# Substitutions in a nanobody designed against a Desulfonema M15C peptidase

Target, an M15C peptidase from Desulfonema (possibly a single domain of the protein): MKKKYLIIIIWLVCIVSQNHGFGFQAAGSFEHPVIDSSLTWNQALIKKSGLAAPDDIVKDQVLLTVLYYSFDDKIHQGQIIIHKELAADIKMIFALALKEKFPFQSVIPVSQFDWDDNKSMKANNTSGFNYRNAAGSKSLSQHAFGRAVDINPFLNPYIKNNISLPLGSQYKPGKPGTLSHNSPLVKAFLNLGWIWGGNWKTIKDYQHFQKPRAK

Starting nanobody: QVKLEESGGGSVQAGGSLRLSCAASGHTISDDAVGWFRQVPGKEREGVARILTLVGLPWYADSVRDRFTISQDNAKNTVYLQMNSLKLEDTAIYYCTLLDVYYDVSTGLRRVWGQGTQVTVSS

The two are predicted to dock like this:
């Protein structure tokens, strides 16, 4: 009995020490972030049944690894797919978000949600490229060209006629991870020449930023 | 090929100062984390200071906070570590490192290390 308890105590100490040496060592830090996404190009752009993004559109995309704070107050590493021309803008946005401690729920390519925008939005996932039509339209979304991003969609919903999407979402400006006119991130996007859906008049799309190709 | 060229190490008496330099070639510092780790022989390498160069955001280990200052000079593609009030425990090999924080998987660039420079603090 006494020897068994002594062995168990030593064994628990060894387990805790090993976990502290590895599992607790700076997990969620800049040098050892929580990994939310670490896909290869082929994994991030994996085709699913029915997805038919043209090769010439896909060729213009880049897969960026990004660091961000999340709602657990830890640094995470994720990935976003965006048009190569907009990569510098997106890097600036994520660097500013780190400086301002703006939290993202997750930043994971929509392929991991089976390219389903609704699943991504319900998860509060920040995303870029997704080859799809705009909501309620036969026209391609700017996301289909990698020229739009949605930030924390559950906290920053699409609102039309007092109906919030994703379903169950509610816009509460001033809460962490929400976007409003006073938000440093909104100001940064606008200064970089992006259009914010929160400034639209007929609908509000608080998650949405886009920078269409110049004509 | 990205290369980090370090300088500014050497010997100094306790309480003295040194300035380390880390110049990048083959890459323009823009959206990187640049800084120093240090290593005492037989011990693990530890972070000392870094700067997130895109927004000028510094970080310091607690052991060096208020004694060390990190800065960047974009015109020279160089990052500096000003080390003041040096202590015996600051004796180590200092390695400059550059991390591509916003890693584009198509480039393959992730983290680059300098050759290391010796800093020796004596009483």
């Amino acid at each position: 009995m006494k020897k068994k308890y002594l062995i168990i105590i030593i064994w628990l100490v060894c387990i805790v020490s090993q976990n502290h040496g590895f599992g607790f060592q700076a997990a969620g830090s800049f040098e050892h972030p929580v990994i939310d996404s670490s896909l290869t190009w082929n994994q991030a752009l994996i085709k699913k049944s029915g997805l038919a993004a043209p090769d010439d559109i896909v060729k213009d995309q880049v897969l960026l690894t990004v660091l961000y704070y999340s709602f657990d107050d830890k640094i995470h590493q994720g990935q976003i797919i965006i048009h190569k021309e907009l990569a510098a803008d997106i890097k600036m946005i994520f660097a500013l978000a780190l400086k301002e401690k703006f939290p993202f729920q997750s930043v994971i390519p929509v392929s991991q949600f089976d390219w389903d925008d609704n699943k991504s939005m319900k998860a509060n996932n920040t995303s870029g490229f997704n080859y799809r039509n705009a909501a309620g339209s036969k026209s391609l979304s700017q996301h289909a060209f990698g020229r739009a991003v949605d930030i924390n969609p559950f906290l920053n919903p699409y609102i039309k006629n007092n109906i919030s999407l994703p379903l169950g979402s509610q816009y509460k400006p001033g809460k962490p991870g929400t976007l409003s006119h006073n938000s440093p991130l909104v100001k940064a996007f606008l200064n970089l020449g992006w259009i914010w859906g929160g400034n639209w008049k007929t609908i509000k799309d608080y998650q949405h930023f886009q920078k269409p190709r110049a004509k | 090929q990205v290369k980090l060229e370090e300088s500014g190490g050497g010997s100094v008496q306790a309480g003295g100062s040194l300035r380390l330099s880390c110049a990048a070639s083959g890459h323009t510092i823009s959206d990187d984390a640049v800084g120093w780790f240090r290593q005492v022989p037989g011990k693990e390498r530890e972070g000392v200071a870094r700067i997130l160069t895109l927004v000028g955001l510094p970080w310091y280990a607690d052991s060096v906070r208020d004694r060390f200052t990190i800065s960047q000079d974009n015109a020279k593609n160089t990052v500096y570590l000003q080390m003041n009030s040096l202590k015996l425990e600051d004796t180590a090999i200092y390695y400059c490192t550059l991390l591509d924080v916003y890693y584009d998987v198509s480039t393959g660039l992730r983290r680059v290390w300098g050759q290391g420079t010796q800093v020796t603090v004596s009483s």

The site had three parts: a helix running through the target's Lys91 to Lys99, a strand from Val62 to Leu67, and a loop carrying Phe30 and Glu31. In the starting design, the nanobody's CDR2 lay against the helix, and Asp31 of CDR1 formed a salt bridge with Lys91. CDR3 paired with the strand through backbone hydrogen bonds. The nanobody's Ala33, Phe37, Arg50 and Arg111 met the target loop.

All structures and changes in binding described here are a computational model's predictions, not experimental observations. Residues are numbered sequentially along each chain, without an antibody numbering scheme. Each mutant was built on, and compared with, the best design so far, called the baseline.

## Tyrosine 102 to alanine

Changing tyrosine 102 to alanine in CDR3 gave a mutant that underperformed the baseline by a wide margin in silico. The tyrosine had bridged the target's strand and helix, packing on Val66, Lys91 and Ala95. Alanine still touched Val66 and Lys91 but fell short of Ala95. The nanobody also lost the salt bridge from Asp31 to Lys91 and the backbone hydrogen bond from Val55 to Lys99, suggesting that bulk at 102 helped seat the other loops.

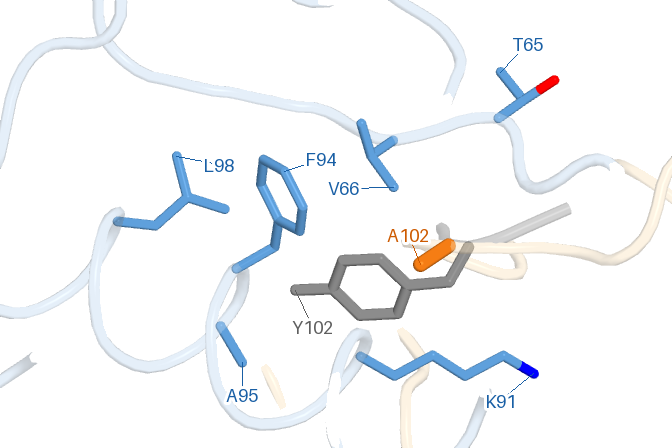
Tyrosine 102 to alanine, with the old side chain in gray, the new one in orange, and target residues including Val66, Lys91 and Ala95 in blue. The close-ups each come from a single predicted structure, whose polar contacts are dashed; the discussion ignores those that don't recur across predictions.

## Leucine 57 to phenylalanine and valine 105 to alanine

The next mutant combined leucine 57 to phenylalanine in CDR2 with valine 105 to alanine in CDR3, and it underperformed badly in silico. Leu57 had rested on the target's Lys99, while Val105 had packed on Leu63 and paired with its backbone. The model could not place the mutant reliably. Alanine can make the same backbone bond but offers less packing, and a rigid ring may have fitted poorly beside Lys99; either could have been responsible.

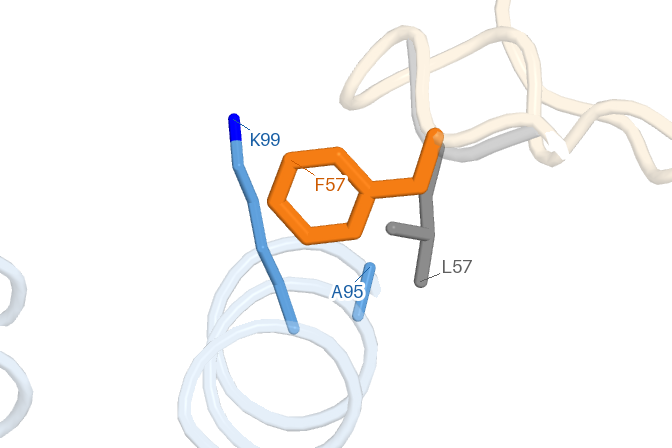
Leucine 57 to phenylalanine, laid onto the baseline pose beside the target's Ala95 and Lys99.

## Arginine 111 to leucine

With arginine 111 to leucine in CDR3, the nanobody greatly underperformed in silico. Arg111 had formed a salt bridge with the target's Glu31, and without it no convincing complex emerged. Leucine is shorter and uncharged, so the likely cost was leaving that carboxylate without its partner.

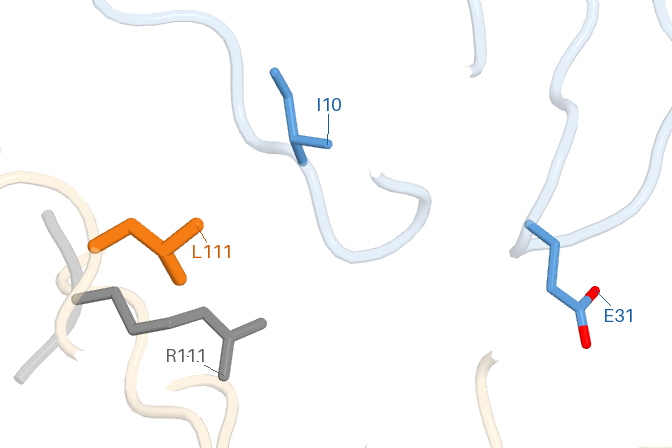
Arginine 111 to leucine, shown with the target's Ile10 and Glu31.

## Leucine 54 to methionine and valine 101 to serine

Leucine 54 to methionine in CDR2, together with valine 101 to serine in CDR3, also underperformed by a long way in silico. Leu54 had covered Lys91, Met92 and Ala95 on the target helix, and Val101 had touched Leu67 on the strand. The mutant's binding mode was uncertain. Methionine is more flexible than leucine, and serine brings a hydroxyl to a nonpolar contact, but their effects could not be separated.

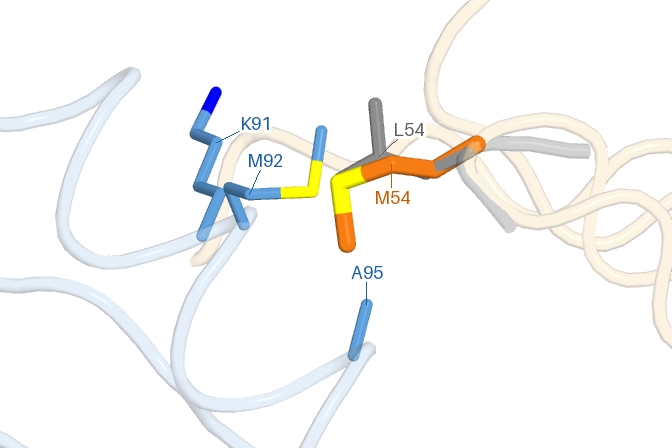
Leucine 54 to methionine, overlaid on the baseline pose with the target's Lys91, Met92 and Ala95.

## Leucine 99 to alanine and tyrosine 102 to asparagine

Two CDR3 substitutions, leucine 99 to alanine and tyrosine 102 to asparagine, produced severe underperformance in silico. The nanobody's Leu99 had only grazed the target's Phe30, whereas Tyr102 had sat between strand and helix. No dependable pose was found. A small polar amide seems a poor match for Val66 and Ala95, although trimming Leu99 may also have contributed.

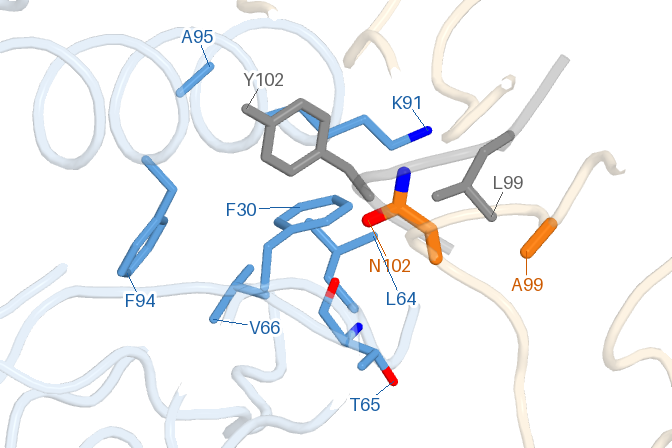
Leucine 99 to alanine and tyrosine 102 to asparagine, with target residues including Phe30, Val66, Lys91 and Ala95.

## Valine 55 to alanine

In silico, valine 55 to alanine in CDR2 heavily underperformed the baseline. Val55 had packed on the target's Ala95 and Lys99 and made a backbone hydrogen bond to the latter. The mutant did not settle into a well-defined complex. Since alanine keeps the backbone groups, the valine's methyl groups probably mattered, perhaps by holding the loop against the helix.

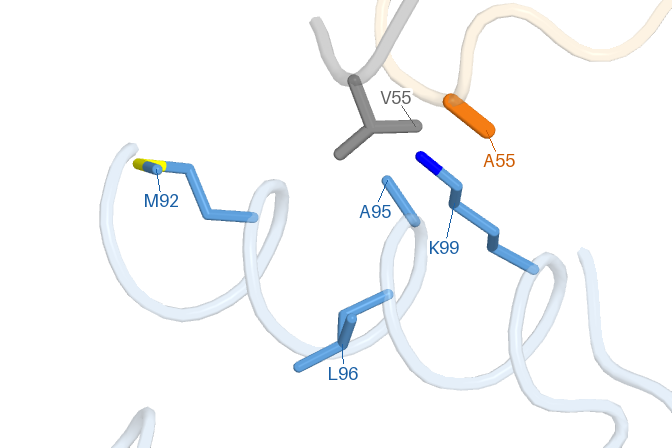
Valine 55 to alanine, beside the target's Met92, Ala95, Leu96 and Lys99.

## Leucine 54 to glutamate

The substitution of leucine 54 to glutamate underperformed drastically in silico, and the model was again unsure where the nanobody sat. A glutamate might in principle pair with the target's Lys91. However, the leucine had also covered Met92 and Ala95, and burying a charge against that nonpolar surface was probably too costly. The starting design remained the baseline.

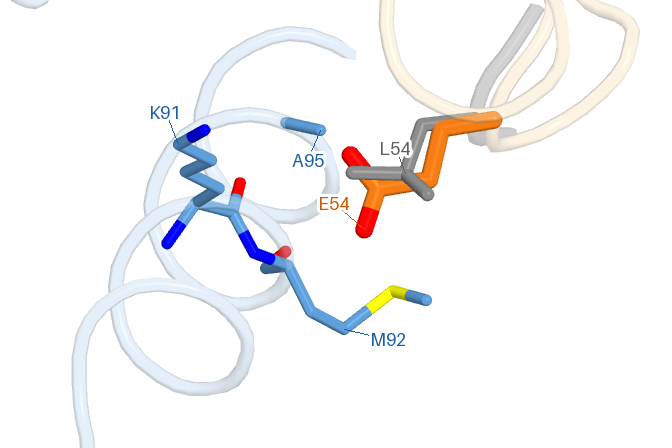
Leucine 54 to glutamate, placed on the baseline pose next to the target's Lys91, Met92 and Ala95.

## Tyrosine 103 to phenylalanine

Tyrosine 103 to phenylalanine in CDR3 underperformed in silico, though less severely than the preceding mutants. Both residues packed on the target's Thr65 and made the same backbone hydrogen bond with it. Only the hydroxyl had gone, and the contacts did not explain why that mattered.

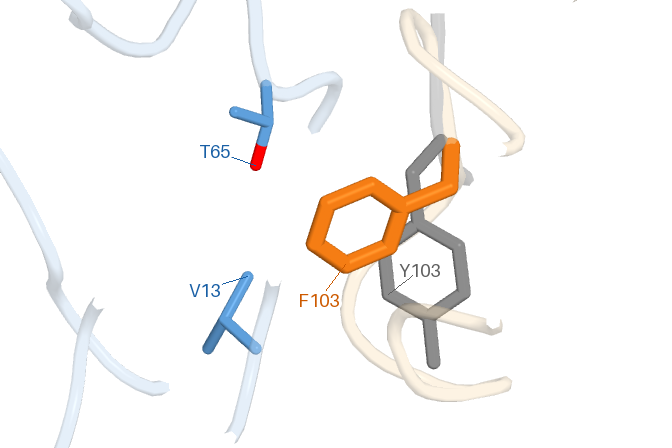
Tyrosine 103 to phenylalanine, with the target's Val13 and Thr65.

## Tyrosine 102 to methionine

Changing tyrosine 102 to methionine gave a mutant that outperformed the baseline in silico. Methionine kept the contacts with the target's Val66, Lys91 and Ala95 and also reached Phe94. The space between strand and helix thus looked like a hydrophobic pocket, which a long nonpolar chain could enter more comfortably than a ring tipped with a hydroxyl. This mutant became the baseline.

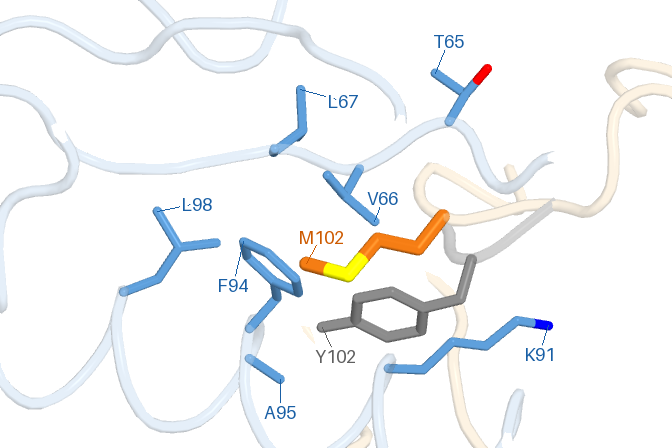
Tyrosine 102 to methionine, among target residues including Val66, Lys91, Phe94 and Ala95.

## Serine 30 to isoleucine and methionine 102 to phenylalanine

Serine 30 to isoleucine in CDR1, paired with methionine 102 to phenylalanine, outperformed the new baseline by a wide margin in silico. The nanobody's residue 30 made no persistent target contact as either serine or isoleucine. Phe102 kept the methionine's contacts, extended to the target's Leu98 and made a backbone hydrogen bond to Lys91. A wholly nonpolar ring filling the pocket is the plausible explanation, but neither substitution was tested alone. Both were carried forward.

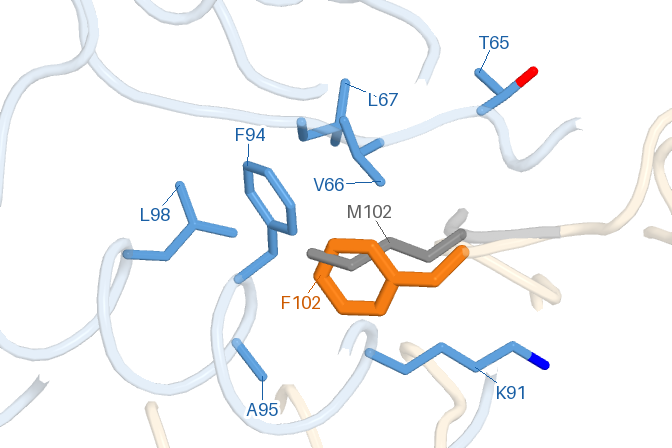
Methionine 102 to phenylalanine, with target residues including Val66, Lys91, Phe94, Ala95 and Leu98.

## Aspartate 31 to tyrosine and leucine 52 to phenylalanine

The mutant carrying aspartate 31 to tyrosine in CDR1 and leucine 52 to phenylalanine in CDR2 strongly underperformed in silico. Tyr31 still packed on the target's Lys91 but could not form the salt bridge. Phe52 kept the leucine's contact with Ala95 and added Leu98, yet its neighbors let go: Leu54 left Lys91, Leu57 left Lys99, and Val55 lost its backbone hydrogen bond. The larger ring may have wedged CDR2 off the helix, or the missing charge may have loosened it.

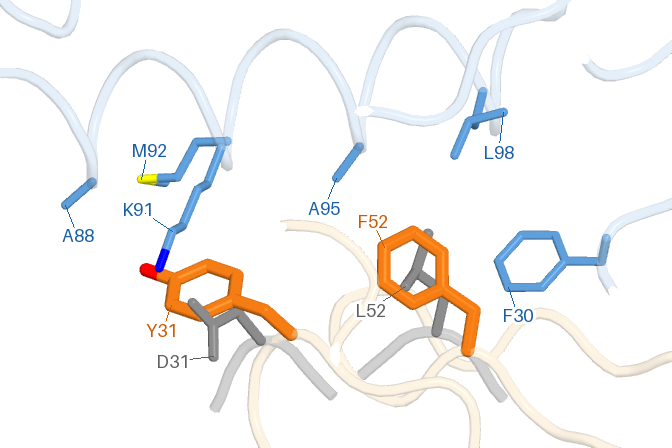
Aspartate 31 to tyrosine and leucine 52 to phenylalanine, with target residues including Lys91, Ala95 and Leu98.

## Phenylalanine 102 to valine and tyrosine 103 to histidine

Phenylalanine 102 to valine with tyrosine 103 to histidine underperformed very substantially in silico, leaving no trustworthy pose. Valine is nonpolar but was probably too short to span the pocket from the target's Val66 to Leu98, consistent with the alanine result. Histidine put a smaller, more polar ring where tyrosine had packed on Thr65, and may have shared the blame.

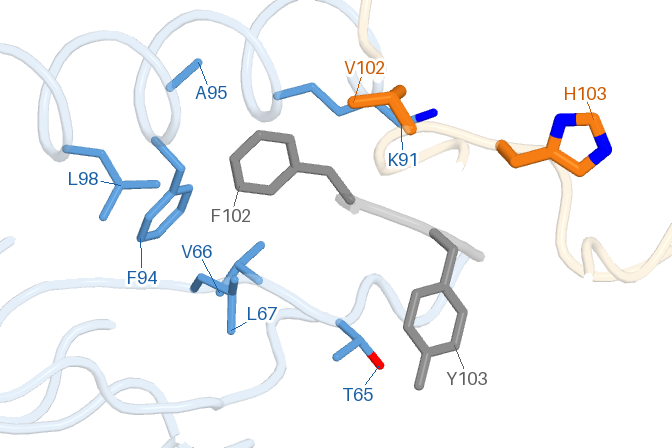
Phenylalanine 102 to valine and tyrosine 103 to histidine, superimposed on the baseline pose with target residues including Thr65, Val66, Phe94 and Leu98.

## Arginine 50 to tryptophan and phenylalanine 102 to tyrosine

Combining arginine 50 to tryptophan in CDR2 with phenylalanine 102 to tyrosine led to underperformance in silico. Trp50 kept the arginine's packing on the target's Phe30 and both touched and hydrogen-bonded to Glu31, while the nanobody's Trp59 also reached Phe30. However, the Arg111 salt bridge to Glu31 disappeared. Tyr102 retained the backbone hydrogen bond to Lys91 but lost Phe94 and Leu98, again suggesting that the pocket disfavored a hydroxyl. Either loss could have outweighed the new contacts.

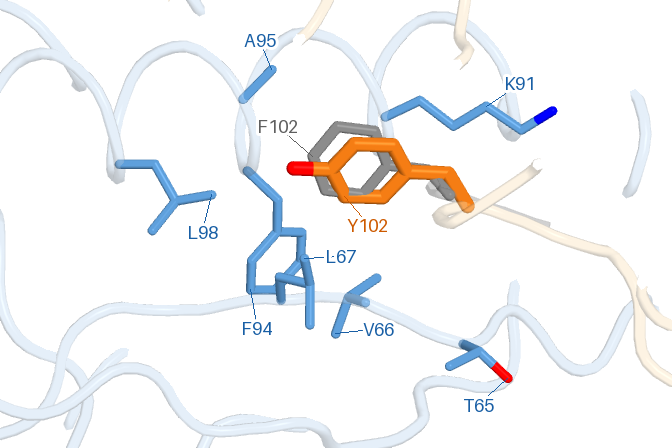
Phenylalanine 102 to tyrosine, among target residues including Val66, Lys91, Phe94, Ala95 and Leu98.

## Valine 55 to threonine and valine 105 to alanine

In silico, valine 55 to threonine plus valine 105 to alanine underperformed the baseline by a large margin. The model gave no reliable arrangement of the two proteins. Threonine has valine's shape but brings a hydroxyl toward the target's Ala95, and alanine at 105 offers less surface to Leu63. Both mutants containing Ala105 fared badly, but each carried another substitution, so its own cost remained unknown.

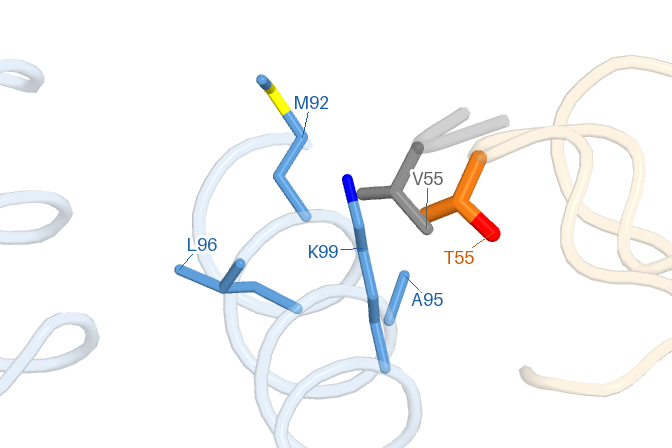
Valine 55 to threonine, beside the target's Met92, Ala95, Leu96 and Lys99.

## Leucine 99 to methionine and aspartate 104 to glutamate

Leucine 99 to methionine and aspartate 104 to glutamate, both in CDR3, together outperformed the baseline in silico. Met99 packed on the target's Phe30, as the leucine did in this baseline. Asp104 had touched Val62, and glutamate also reached Leu64, presumably thanks to its extra methylene. Elsewhere, Leu52 moved from the target's Ala95 to Phe30, and Phe102 lost its backbone hydrogen bond to Lys91, which therefore seemed dispensable. The gain could not be assigned to either substitution alone, and both were kept.

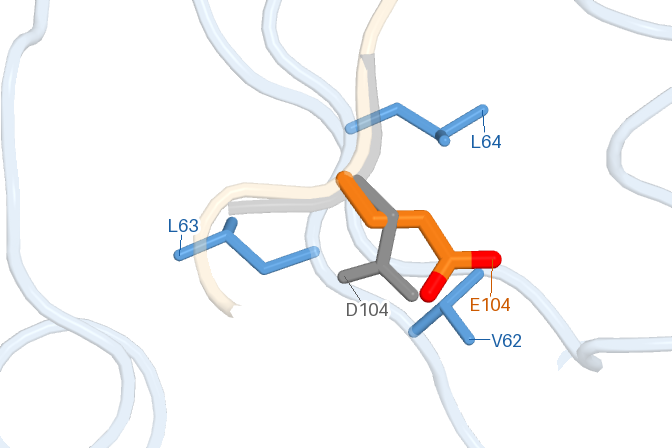
Aspartate 104 to glutamate, along the target's Val62, Leu63 and Leu64.

## The final design

That last mutant was the best overall: QVKLEESGGGSVQAGGSLRLSCAASGHTIIDDAVGWFRQVPGKEREGVARILTLVGLPWYADSVRDRFTISQDNAKNTVYLQMNSLKLEDTAIYYCTLMDVFYEVSTGLRRVWGQGTQVTVSS

It carried serine 30 to isoleucine, leucine 99 to methionine, tyrosine 102 to phenylalanine and aspartate 104 to glutamate. It far outperformed the starting design in silico, and its interface was predicted with confidence.

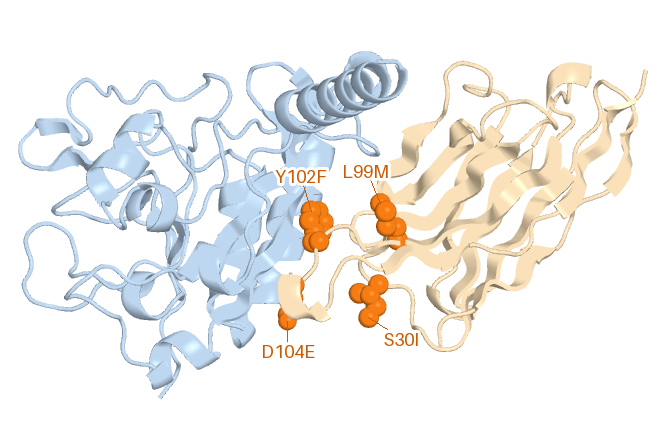
The final complex, with the target in pale blue, the nanobody in pale orange and side chains that differ from the start as orange spheres.

## What this target wants from a binder

The predictions favored, above all, a large nonpolar side chain at nanobody position 102, in the pocket formed by the target's Val66, Leu67, Lys91, Phe94, Ala95 and Leu98. The best designs had phenylalanine there, and methionine improved on tyrosine. Small or polar residues at this position appeared best avoided.

Along the target strand, the favored designs kept the backbone pairing of Tyr103 with Thr65 and Val105 with Leu63, with tyrosine preferred to phenylalanine at 103. The best also had Glu104 lying across Val62 and Leu64. Against the helix, the model favored aliphatic residues at Leu54, Val55 and Leu57: a charge at 54 or a smaller side chain at 55 was very costly, and mutants that included a ring at 52 or 57 did poorly.

The target's Phe30 was covered by a largely nonpolar cluster including the nanobody's Ala33, Leu52, Met99 and Val101. Finally, the predictions favored keeping the salt bridges from Arg111 to the target's Glu31 and from Asp31 to its Lys91. Every mutant that lost either one underperformed in silico, even when it gained contacts elsewhere.